# Nanobody substitutions against a putative redox protein

The target was a putative redox protein from Gammaproteobacteria, described as a regulator of disulfide bond formation.

Target sequence, possibly a single domain: MSKDNANYDLDARNLRCPLPLLKTKMMLSSMKDREILKVVATDSGSYRDIPAFIKSSVHNLISVIFYEDTHEYEFLIEKKDIDNS

Starting nanobody, numbered sequentially along the chain: EVQLVESGGGLVQAGESLRLSCAASGSDDIILVMGWYRQPPGKQREGVAAINKRGRASYAESVKGRFAISKANAKNTVYLQMNSLRPEDTAVYYCKVDMLFGDYWGQGTQVTVSS

All structures and binding effects here were inferred by computation, and none was measured.

## K53Y+L100V

K53Y+L100V was predicted to weaken binding greatly relative to the starting nanobody. K53, in CDR2, had no stable contact with the target. L100, in CDR3, lay against target helix residues L22 and M26 and made a backbone hydrogen bond to target K25. The mutant could not be placed reliably, so neither substitution could be singled out, and the starting design remained the current lead.

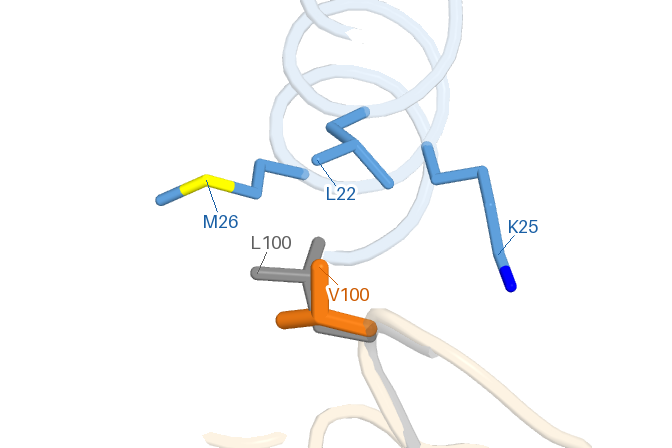
L100V overlaid on the earlier pose near target L22, K25 and M26, with the old side chain gray, the new one orange and target residues blue. In every panel, a dashed line is a polar contact in that particular model; the text counts only contacts that most of the models share.

## K53Y+D98E+L100V

With K53Y+D98E+L100V, the nanobody was much less likely to bind, by the model. The extra substitution lengthened a CDR3 acid that had no lasting target contact. Again no dependable pose emerged, which showed only that D98E did not rescue the other two. All three were dropped.

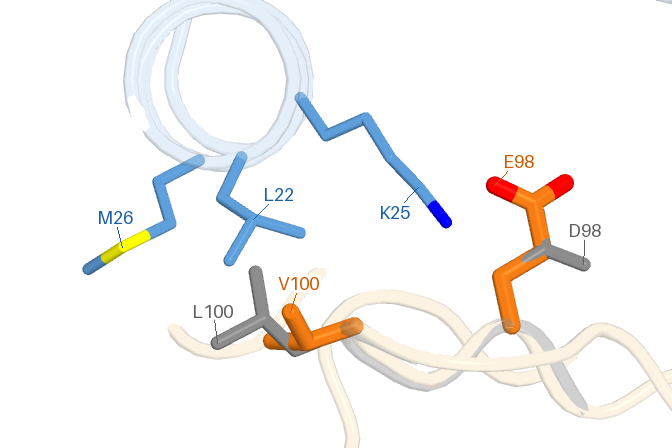
L100V and D98E overlaid on the earlier pose, with target L22, K25 and M26.

## F101L

F101L left predicted affinity essentially unchanged. Both the phenylalanine and the smaller leucine at this CDR3 position rested on target L22, suggesting that this contact needed a hydrophobic group but not necessarily a ring. F101 was retained.

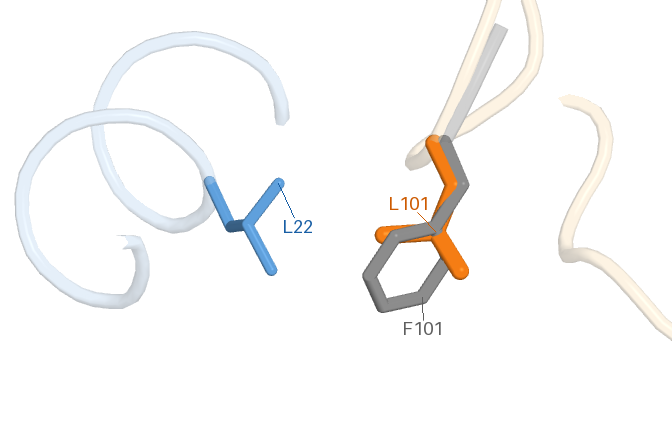
F101L beside target L22.

## L32I+K53Y

The modelled interface improved with L32I+K53Y. In CDR1, I32 covered target K25 and M26 as leucine had, while Y53 reached target M26 from a previously unengaged position. Aromatic rings pair well with methionine, so this contact plausibly helped, although the two substitutions were not separated.

The surroundings shifted too. Binder I30 met target L22, N52 settled against target S29, and R56 hydrogen-bonded to the target S30 backbone. Binder A50, R56 and S58 loosened their packing on target I82, K32 and D81, respectively. This mutant became the current lead.

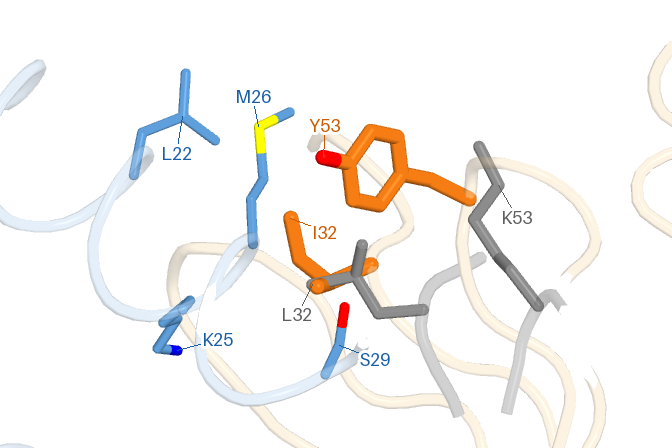
L32I and K53Y with target L22, K25, M26 and S29.

## I32L+Y53I

I32L+Y53I was expected to be a far weaker binder than the current lead. It restored the original leucine over target K25 and M26 and replaced the ring on target M26 with a shorter, branched side chain. No trustworthy complex was obtained. Hydrophobic character at both positions was apparently not enough, and I32 and Y53 stayed.

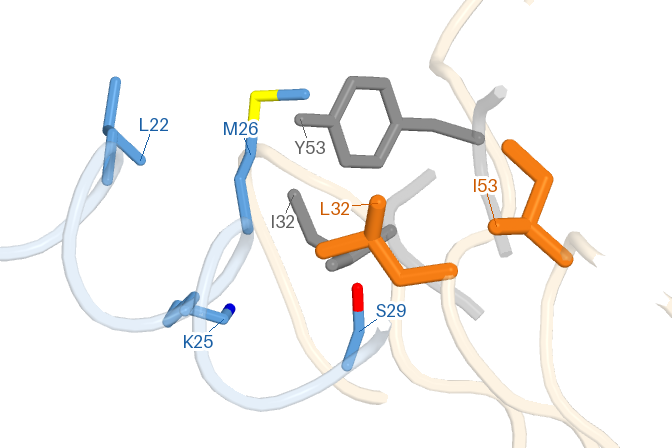
I32L and Y53I with target L22, K25, M26 and S29.

## I32D+V33G+L100M

Predicted affinity was much lower for I32D+V33G+L100M. I32 had covered target K25 and M26, V33 had grazed target S29, and L100 now lay across target P18, L21 and L22. The model found no convincing pose for the mutant. A charge beside target M26 or a more flexible CDR1 could have been costly, as could the change in CDR3. None was carried forward.

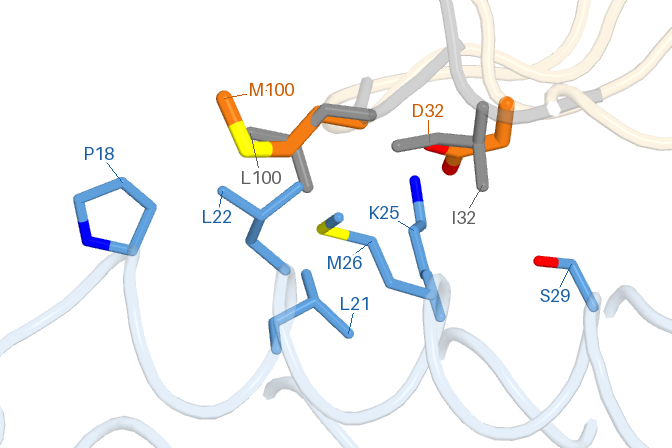
L100M and I32D with target P18, L21, L22, K25, M26 and S29.

## I32V+L100N

The modelled interface deteriorated sharply with I32V+L100N. V32 kept the contacts with target K25 and M26. N100 kept target L22 and the backbone hydrogen bond to target K25, but lost target P18 and L21. A polar amide suits that hydrophobic patch poorly, making L100N the likelier cause, though the smaller V32 may have contributed. The current lead stood.

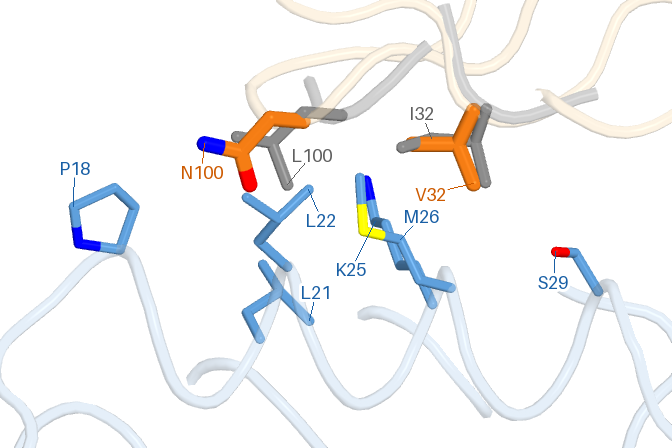
L100N and I32V with target P18, L21, L22, K25, M26 and S29.

## S58D

S58D was predicted to strengthen binding. The CDR2 serine had only brushed target D81, and the aspartate put a negative charge near that same acid. Such a pairing would normally repel, so the contacts did not explain the gain. D58 joined the current lead.

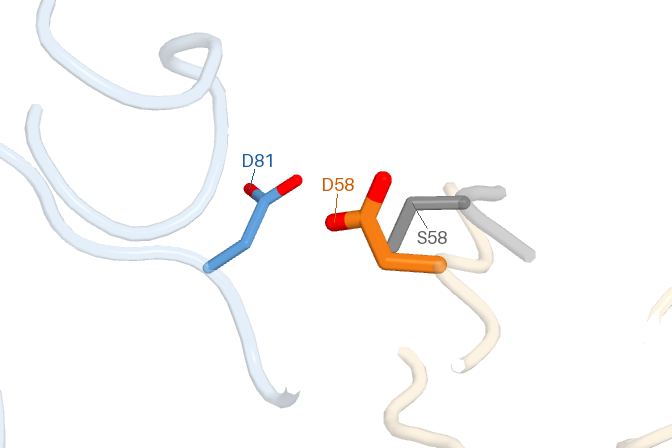
S58D beside target D81.

## M99D

M99D made the nanobody far less likely to bind, by the model. This CDR3 position hydrogen-bonded to target K25 through its backbone both before and after. The losses came elsewhere, as binder I30 left target L22 and N52 lost a hydrogen bond to target S29. Methionine may have supported the binding loops in a way that a short, charged side chain could not, and it was kept.

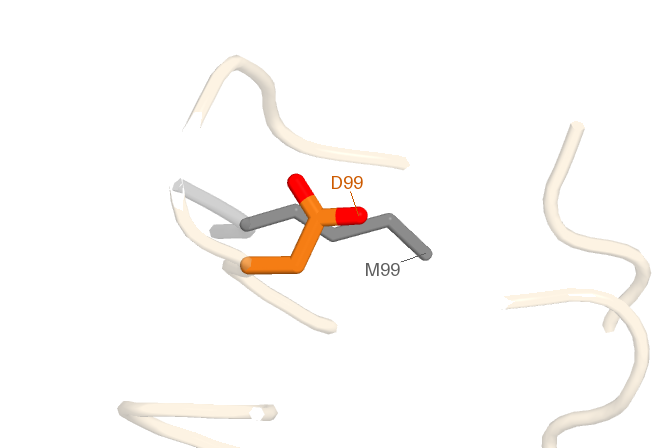
M99D, with no target residue near enough to be drawn.

## D98E

Predicted affinity was higher with D98E. The aspartate had made no persistent contact, whereas the glutamate lay against target F53. Its extra methylene probably supplied the reach to meet that ring while keeping the same charge. Having earlier appeared only in a mutant with no reliable pose, E98 now entered the current lead.

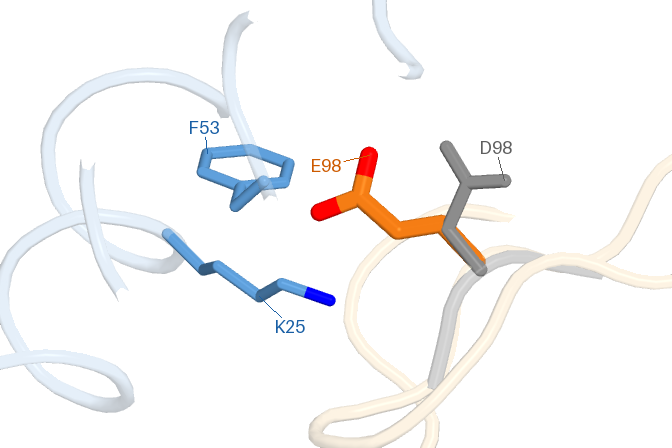
D98E with target K25 and F53.

## Y59N

Y59N made no appreciable difference to the modelled interface. The CDR2 tyrosine had skimmed target I82, and asparagine skimmed target I82 and D83. Such marginal contact fitted a position where the ring contributed little. Y59 stayed in the current lead.

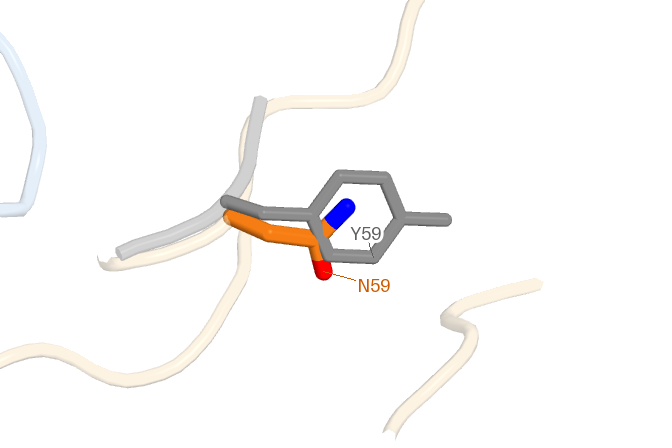
Y59N, with no target residue within drawing range.

## A50S+A57P+F101W

A50S+A57P+F101W was expected to be a stronger binder. In CDR2, position 50 still only grazed target I82, and position 57 still had no regular partner. The visible change was at 101, where phenylalanine had by now been resting on target P18 and the larger tryptophan spread across target C17, P18, L21 and D49.

Binder D58 also gained a hydrogen bond to the target I82 backbone, and E98 gained packing and a salt bridge with target K25, while R56 lost its bond to the target M31 backbone. The broad indole offered the simplest explanation, but S50 or a loop stiffened by P57 could have shared the credit. All three were carried forward.

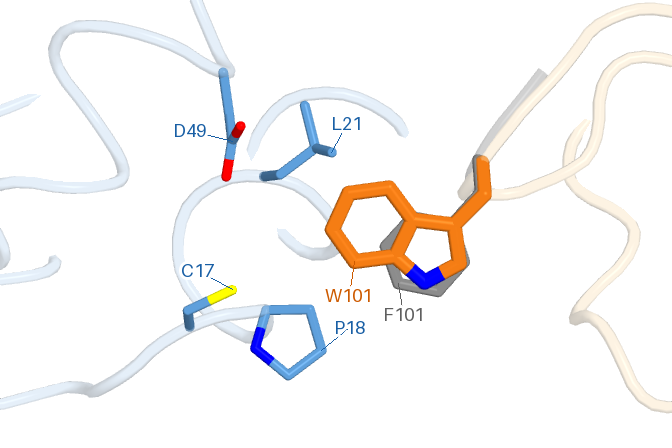
F101W with target C17, P18, L21 and D49.

## Y59N+L100V

Y59N+L100V was predicted to strengthen binding. N59 remained at the fringe of target I82 and D83. V100 gave up target P18 but kept target L21 and L22 and the backbone hydrogen bond to target K25. Framework G47 gained a backbone hydrogen bond to target S85, and the salt bridge between E98 and target K25 disappeared.

Y59N had been neutral earlier, which pointed toward valine without isolating it in this background. With W101 covering target P18, a smaller neighbor may have fitted better. L100V had also been in the first two mutants, so its value seemed to depend on the residues around it. The pair joined the current lead.

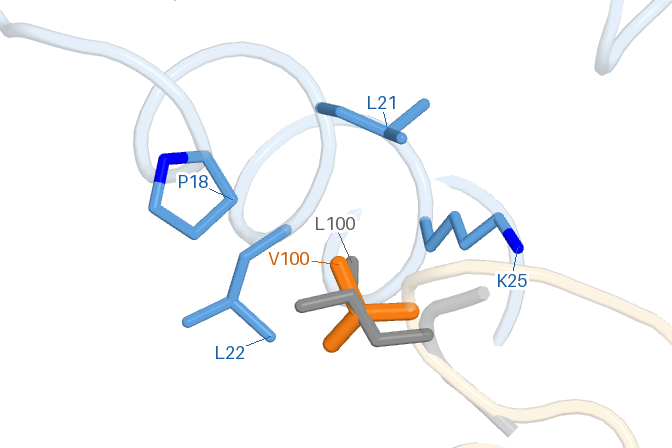
L100V with target P18, L21, L22 and K25.

## R56T+N59L

Predicted affinity was lower for R56T+N59L. In the current lead, R56 of CDR2 lay against target S30 and again hydrogen-bonded to the target M31 backbone, despite sitting near the positive target K79. The short threonine held no contact, while L59 was as peripheral as N59. Losing arginine's reach probably cost more than relieving the repulsion gained. Neither substitution was kept.

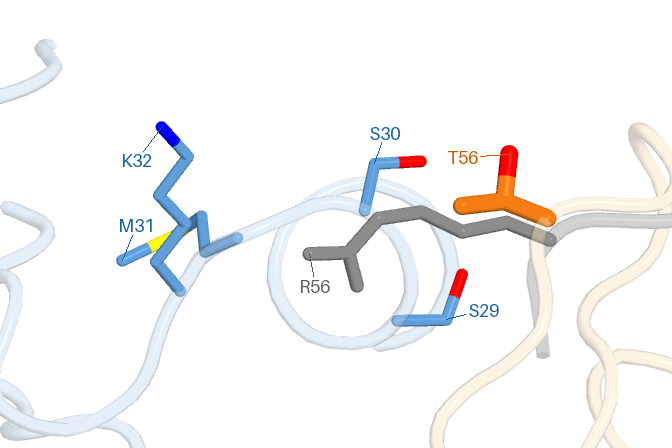
R56T with target S29, S30, M31 and K32.

## Y53L

Y53L was predicted to weaken binding severely. Leucine hardly reached target M26, where tyrosine had made firm contact, and neighboring binder N52 lost hydrogen bonds to target S29 and S30. This single substitution suggested that the ring both covered the methionine and held CDR2 in position, consistent with the earlier mutant carrying I53. Y53 was retained.

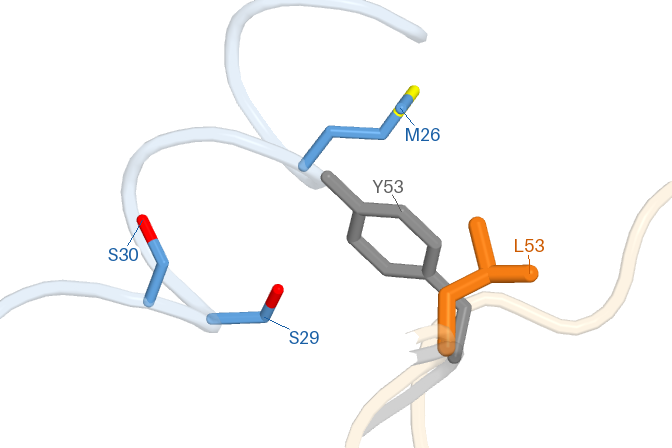
Y53L with target M26, S29 and S30.

## I30V

With I30V, the nanobody was about as likely to bind as before, by the model. Shortening this CDR1 side chain reduced its packing on target L22 to a light touch. That contact seemed dispensable, perhaps because V100 also covered target L22. I30 remained.

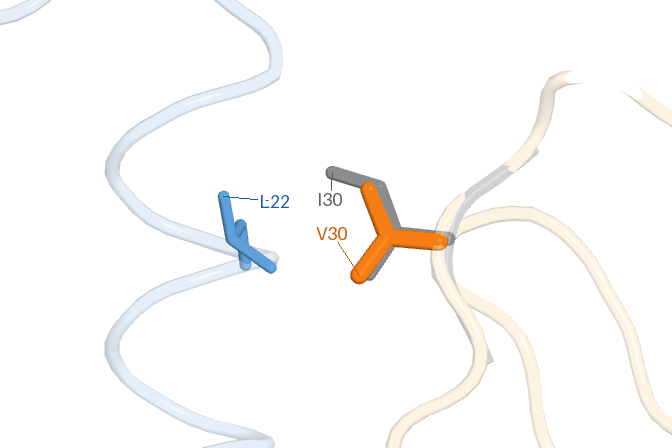
I30V beside target L22.

## N52L+D58R+V100W

The modelled interface deteriorated badly with N52L+D58R+V100W. N52 had hydrogen-bonded to target S29 and S30, which a leucine side chain cannot do. D58 had packed and hydrogen-bonded at target I82, and V100 had fitted against target L21 and L22, where a second tryptophan might crowd W101. Although arginine could in principle pair with target D81, no credible pose was found. The cause could not be assigned, and the current lead was unchanged.

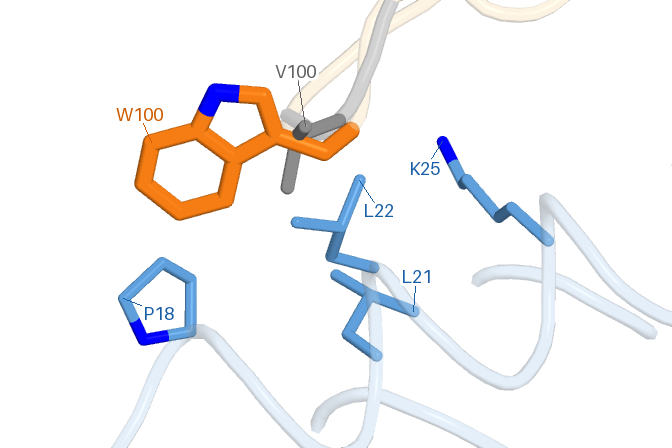
V100W overlaid on the earlier pose, with target P18, L21, L22 and K25.

## The overall best design

The best design carried L32I+A50S+K53Y+A57P+S58D+Y59N+D98E+L100V+F101W. It was expected to be a far stronger binder than the starting nanobody, and its interface was modelled with confidence.

Final sequence: EVQLVESGGGLVQAGESLRLSCAASGSDDIIIVMGWYRQPPGKQREGVASINYRGRPDNAESVKGRFAISKANAKNTVYLQMNSLRPEDTAVYYCKVEMVWGDYWGQGTQVTVSS

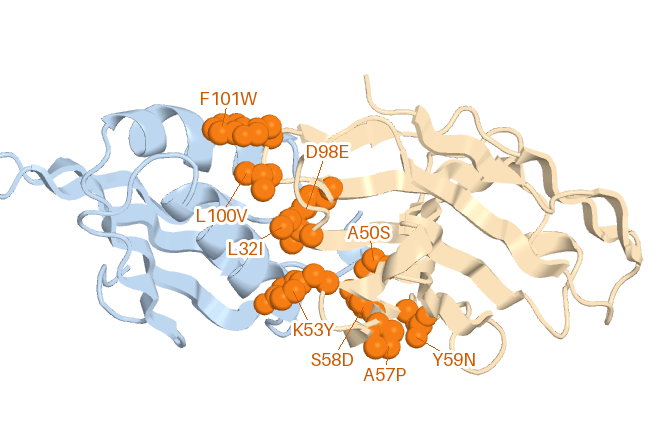
The whole final complex, with the target pale blue, the binder pale orange and side chains differing from the start as orange spheres.

## What this target wanted from a binder

The predictions favored hydrophobic coverage of the target surface from C17 to M26. That meant a broad aromatic at binder 101 over target C17, P18 and L21, a compact aliphatic residue at 100 on target L21 and L22, isoleucine at 32 on target K25 and M26, and tyrosine at 53 on target M26. Y53 had the most direct support, since the other choices arrived in combinations.

Around this core, the model favored glutamate at 98 reaching target F53, and methionine over aspartate at 99, with the backbone at 99 and 100 bonding to target K25. Polar N52 and the long R56 engaged target S29 to M31. D58 and framework Y37, G47 and E61 met the target's tail from I82 to S85, and D58 was preferred to serine despite the nearby target D81. Binder positions 30 and 59 tolerated the changes tried there alone.

The predictions argued most clearly against leucine at 53 and aspartate at 99. With less certainty, because these came in combinations, they also disfavored a charge at 32, a polar or very bulky residue at 100, a nonpolar residue at 52 and a short side chain at 56.